Engineer: A loop proline on Primosomal replication protein N sits amid the hydrophobic side chains of a 76-residue minibinder.

The target is: MGTNRLSLSGVVKERSALRYTPVGLPALDLVIEHQSVVQEEGVPRKVTMDCKSVCIGTLAAQAQQLAMDEPVDFQGFLAPARNGRGLVFHITLIQRANPAVPD

The starting binder is: GPELPSTFLYLSEPVSAFFLGFFKAARRRGLRASDPRFDRLFAALAAASPLRGEVERQYRENREDLKAYYEVFRAQ

The predicted pose of the binder on its target:
């Protein structure tokens, strides 16, 4: 048995129309835009990426209400995409990173 | 008890509603997903549905996942 936990900050870049599990739970597909600076072998590296993600259930409703420019801390796990191409970040927790201050 | 499937299946709203209705009908009859009557109930409901082609394709392609979802649903 292993661990499968991901924490990722970002903003919602895209949201799809709701889909549903076979038992009627809503599922919301998202693309999260992420930017950070990480240390790798003592050297800083800027990371910029889009992350294909999904929320289900009551969390889907919360995710649907996020503003597109709102910074958010996401937690969840990774799983293969059903179509066999790449990974999907399954979000299990949404936390606001900071109150948004419009520019 | 029963576990959610190892893969993640998401459906359009009308197709999801069909399967939820089918699951409710099967649970009312006390069927397990392994019972041949479960498959026959699906076929009867699909044949009567305007979504017949779509739900038959989903059942054919995703049978084991749908049966796993049913067993979790039934246990609740």
């Amino acid at each position: 048995m292993g661990t499968n936990r991901l924490s990722l900050s970002g903003v919602v870049k895209e949201r799809s129309a709701l889909r549903y599990t076979p038992v009627g739970l809503p599922a919301l597909d998202l693309v999260i835009e992420h930017q950070s600076v990480v240390q790798e072998e003592g050297v800083p590296r800027k990371v910029t990426m889009d992350c294909k993600s999904v929320c289900i259930g009551t969390l889907a409703a919360q995710a649907q209400q996020l503003a597109m420019d709102e910074p958010v801390d996401f937690q969840g796990f990774l799983a293969p995409a059903r179509n066999g191409r790449g990974l999907v970040f399954h979000i299990t927790l949404i936390q606001r990173a900071n109150p948004a201050v419009p520019d | 008890g029963p576990e959610l499937p190892s893969t993640f299946l998401y459906l359009s709203e009308p197709v999801s509603a069909f399967f939820l209705g089918f699951f409710k009908a099967a649970r009312r009859r006390g069927l397990r997903a392994s019972d041949p009557r479960f498959d026959r109930l699906f076929a009867a409901l699909a044949a009567a549905s305007p979504l017949r082609g779509e739900v038959e394709r989903q059942y054919r392609e995703n049978r084991e996942d749908l049966k796993a979802y049913y067993e979790v649903f039934r246990a609740q």

How do they meet?

Analyst: Every structure and outcome here is predicted, not measured. The proline is target P22. Binder helices 1 and 3 surround it and its neighbour V23, while the binder's opening loop runs along target Y20 and reaches target R82 and H90.

Engineer: Does L9F/L11R/F73I retain, exceed or fall short of the start's predicted binding?

Analyst: It falls short. In the binder loop, L9 touches target P22 and R82, and L11 pairs backbones with target Y20. On helix 3, F73 covers target V23. The variant has no reliable pose, so contacts cannot single out a cause.

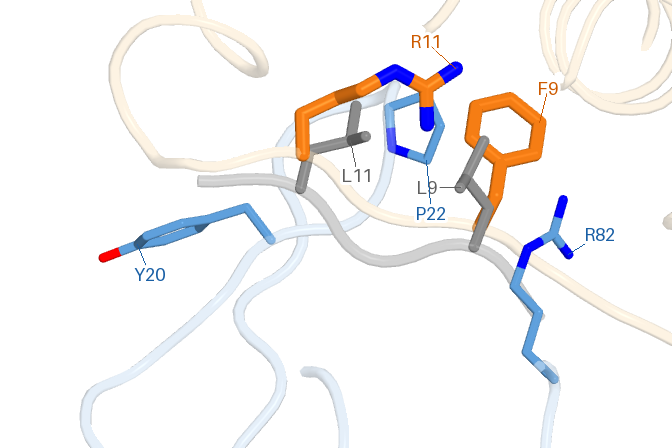
L9F and L11R are overlaid on the earlier pose, old side chains gray and new orange, with target Y20, P22 and R82 in blue. Only one of the repeated predictions is pictured each time, with dashes for its possible hydrogen bonds; the text counts only contacts that most of the models share.

Engineer: Is predicted binding gained or reduced with L9W/E13Y/L66F?

Analyst: Reduced. Binder L9 and L66 rest against target P22, and E13 against target Y20. Larger aromatics may crowd these spots, though their placement is uncertain.

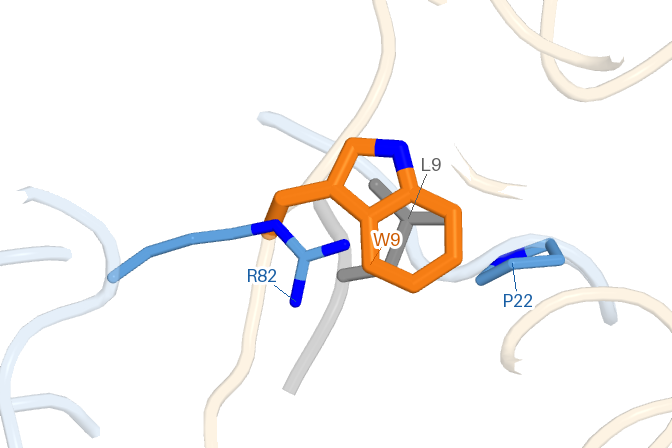
L9W is shown with target P22 and R82.

Engineer: Does F23Y gain or lose predicted affinity?

Analyst: It gains, becoming the running best. This helix 1 ring lies against target P22 and V23 both before and after. The added hydroxyl may suit a partly exposed position, but no new contact explains the gain.

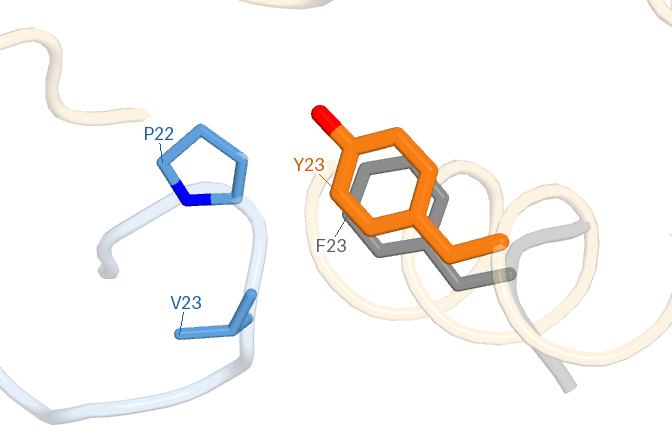
F23Y is shown with target P22 and V23.

Engineer: Would E13K/D65L bind better or worse than the running best?

Analyst: Better, as modelled, and both mutations carry forward. Binder K13 leans on target Y20 as the glutamate does, while L65 on helix 3 gives up a salt bridge to target R82. That arginine gains a hydrogen bond to the binder's F8 backbone, but loses its bond to binder T7 and its packing with L9. F8 also leaves target F77. Lysine may suit the aromatic ring, but neither mutation is tested alone.

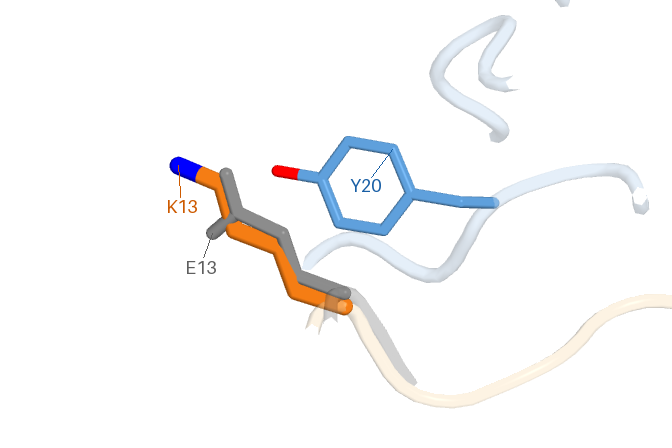
E13K is shown with target Y20.

Engineer: Does L11E retain, exceed or fall short of the running best's computed binding?

Analyst: It falls far short, with no dependable pose. Binder L11 pairs backbones with target Y20 and lays its side chain on target P22. Glutamate could make the same backbone bond, so the likely cost is a charge replacing nonpolar packing.

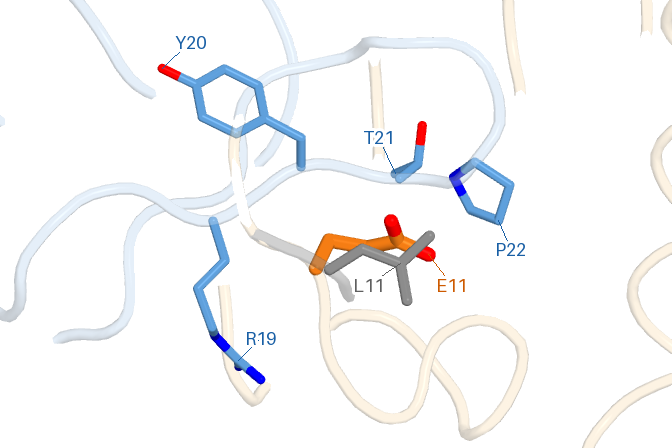
L11E is overlaid on the earlier pose beside target R19 through P22.

Engineer: Is modelled binding gained or reduced with N62L?

Analyst: Greatly reduced. N62, on binder helix 3, hydrogen-bonds to target R82. Leucine is similar in size, but its side chain cannot accept that bond, which may be why the variant has no clear placement.

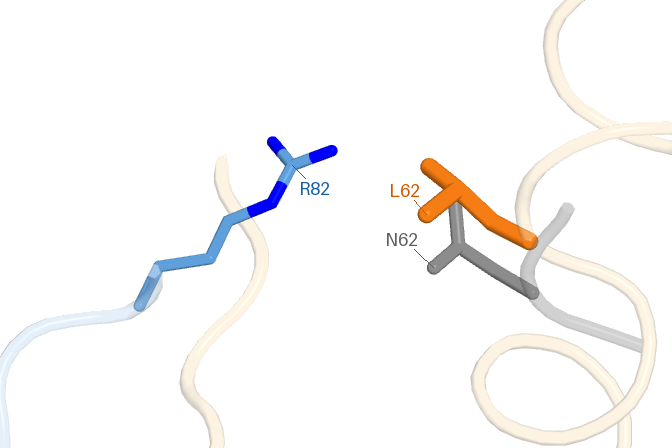
N62L is shown with target R82.

Engineer: Does S16N gain or lose expected affinity?

Analyst: It loses heavily. S16, on binder helix 1, tucks against target Y20 and hydrogen-bonds to the target's T21 backbone. The new pose is uncertain, but asparagine, although polar, is probably too large for so close an approach.

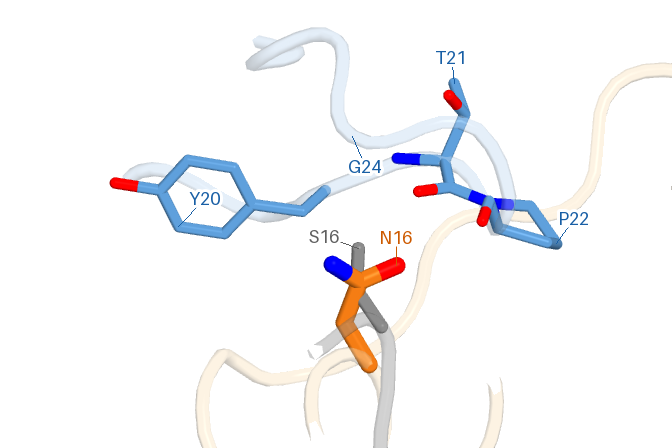
S16N is shown with target Y20, T21, P22 and G24.

Engineer: Would F8I/S16L be expected to bind better or worse?

Analyst: Far worse, with no settled pose. Binder F8 lies against target A79 and H90, and isoleucine removes its ring. Leucine replaces the binder's S16 hydroxyl with nonpolar bulk. Either could contribute.

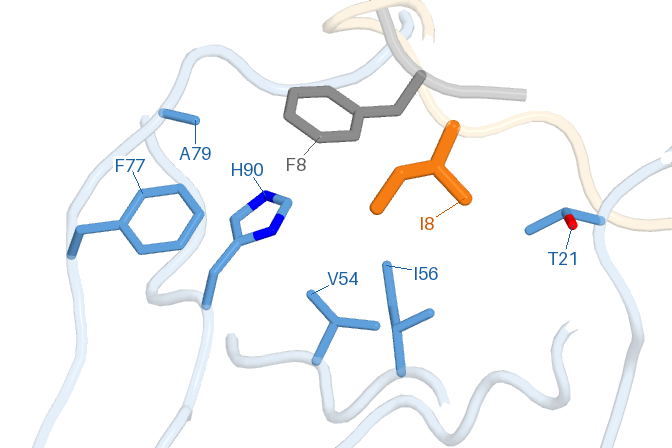
F8I is shown with target residues including F77, A79 and H90.

Engineer: Does F8Y/L9R/K13Y match, exceed or fall short of the running best?

Analyst: Its predicted binding falls far short. Binder F8 meets target A79 and H90, L9 meets target P22, and K13 meets target Y20. The replacements cannot be placed reliably. An arginine near target R82 might be repelled, but this round cannot separate the mutations.

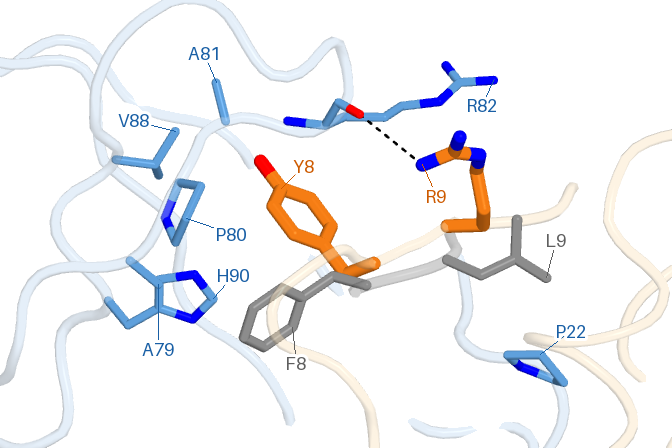
F8Y and L9R are shown with target residues including P22, A79, R82 and H90.

Engineer: Is computed binding gained or reduced with F8L/L11Y/F19I?

Analyst: Sharply reduced. The mutations alter the binder's F8 beside target A79 and H90, its L11 on target P22, and its F19, which only grazes that proline from helix 1. Without a trustworthy pose, the cause stays open.

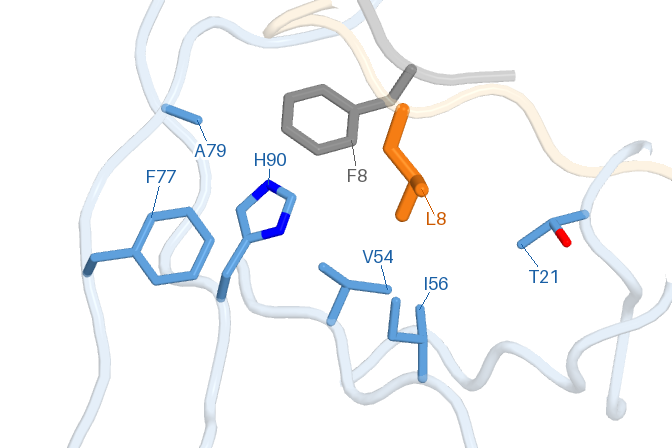
F8L is shown with target residues including F77, A79 and H90.

Engineer: Does F8D gain or lose modelled affinity?

Analyst: It gains and joins the running best. Binder D8 hydrogen-bonds to target H90, replacing the ring's packing and the backbone bond to target R82. Elsewhere, binder S6 meets target P80, F19 settles onto target P22, and L20 forms a backbone bond with that proline, while binder T7 leaves target R82. A small polar residue may let the loop and helix seat differently.

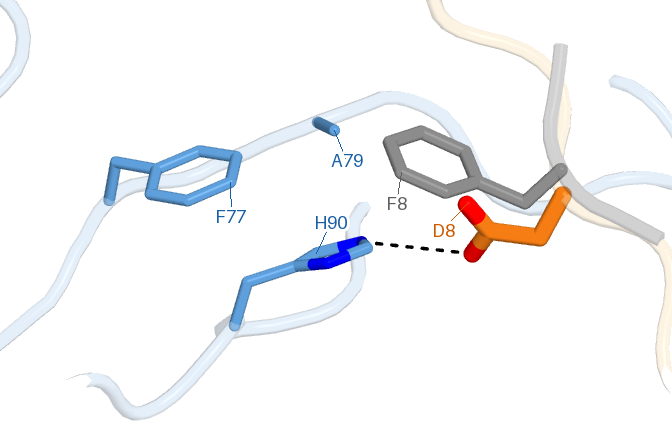
F8D is shown with target F77, A79 and H90.

Engineer: Would S16E bind better or worse than that design?

Analyst: Far worse, by prediction, and its pose is unresolved. Binder S16 now bonds to the target backbone at T21 and G24. A long, charged side chain probably cannot fit this turn.

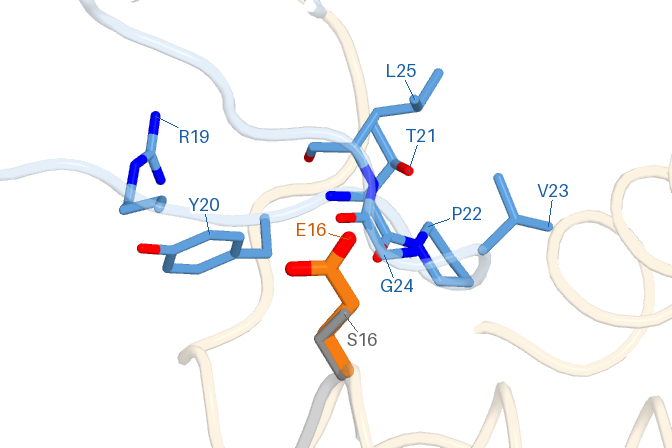
S16E is overlaid on the earlier pose beside target R19 through L25.

Engineer: Does K24R/R29M retain, exceed or fall short of the running best's predicted binding?

Analyst: It roughly retains it, and the running best stands. Neither position on binder helix 1 keeps a consistent contact with the target, before or after, which probably explains the tolerance.

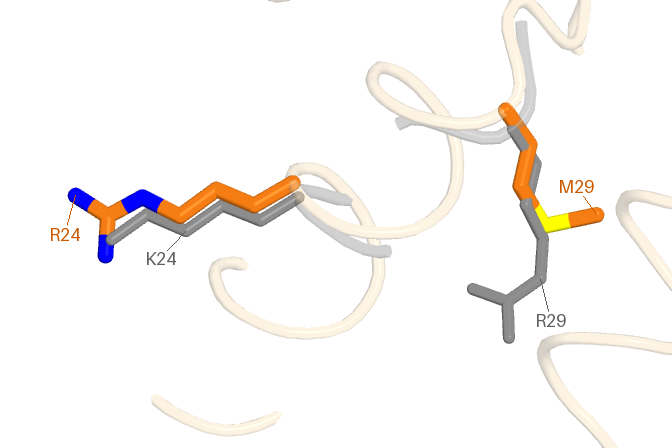
K24R and R29M are shown with no target residue near enough to draw.

Engineer: Is expected binding gained or reduced with L9A/K13D/S16D?

Analyst: Greatly reduced, with no reliable pose. Alanine shortens the binder side chain on target P22, and aspartates replace the lysine on target Y20 and the serine at the target's turn. The earlier serine mutations make S16D a suspect, but it is not isolated here.

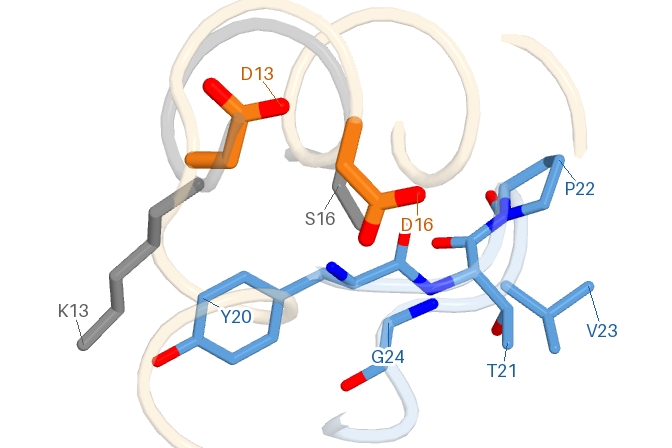
S16D and K13D are overlaid on the earlier pose beside target Y20 through G24.

Engineer: Does S16G gain or lose computed affinity?

Analyst: It loses a great deal. Glycine only brushes target T21 and P22, without serine's hydrogen bonds or its contact with target Y20. Excess bulk therefore cannot explain every loss here. The position seems to need both small size and a hydroxyl, and glycine may also loosen the helix.

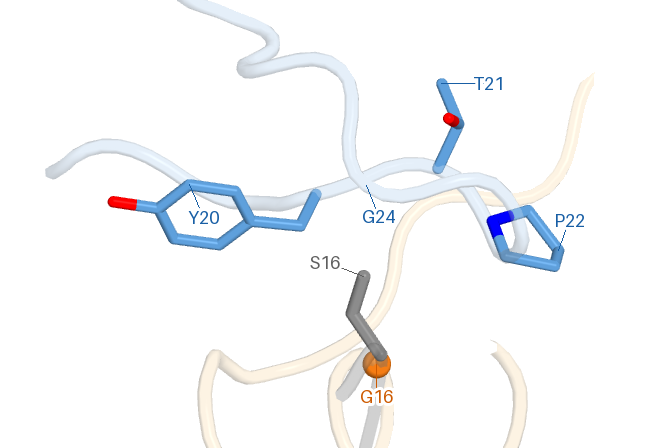
S16G is shown with target Y20, T21, P22 and G24.

Engineer: Would L9Y/Y10T/L65D bind better or worse?

Analyst: Better, as predicted, and all three carry forward. Binder Y9 keeps target P22 and adds R82. Binder T10 gives up tyrosine's packing on target R19, T21, A27, V54 and I56, instead hydrogen-bonding to R19 and touching Y20. Binder D65 restores the salt bridge to target R82. Binder T7 also meets target P80 and bonds to R82, while D8 loses its bond to target H90. The polar contacts may outweigh the lost packing, but no one mutation can take the credit.

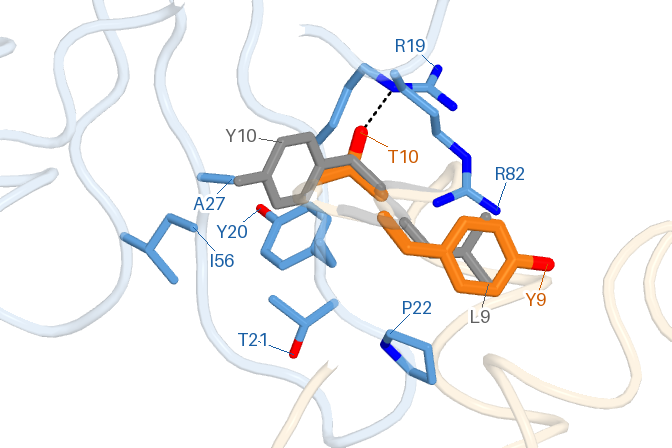
Y10T and L9Y are shown with target residues including R19, Y20, P22 and R82.

Engineer: Which design is best overall?

Analyst: That one, with far better predicted binding than the start. It carries F8D/L9Y/Y10T/E13K/F23Y, with position 65 back to aspartate.

Its sequence is: GPELPSTDYTLSKPVSAFFLGFYKAARRRGLRASDPRFDRLFAALAAASPLRGEVERQYRENREDLKAYYEVFRAQ

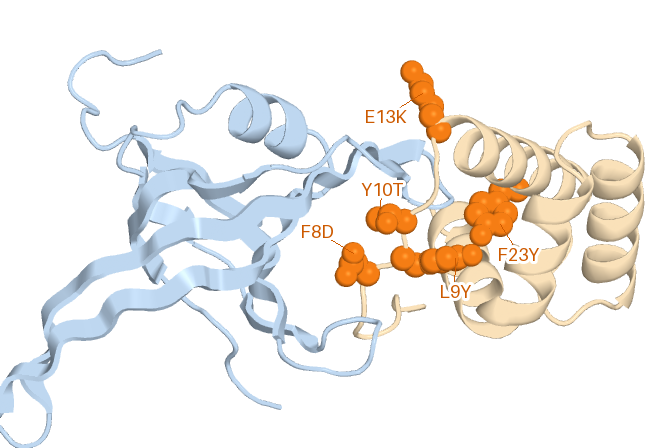
The final complex shows the target in pale blue and the binder in pale orange, with side chains that differ from the start as orange spheres.

Engineer: What does this target want from a binder?

Analyst: The predictions favor nonpolar and aromatic cover for target P22 and V23, supplied by binder Y9, L11, F19, L20, Y23, L66, Y69 and F73. At binder position 23, tyrosine is preferred to phenylalanine. Along target R19 through G24, they favor serine at binder position 16 and backbone pairing from L11. Binder T10 and K13 fit there too, though both arrive with other mutations.

Target R82 is best served by polar partners, notably binder N62, joined by T7 and D65, although one improvement comes without that salt bridge. Near target H90, aspartate is favored over phenylalanine at binder position 8, despite the like charge of nearby target D29.

The clearest things to avoid in the binder are glutamate at 11, leucine at 62, and either enlarging or removing the serine side chain at 16.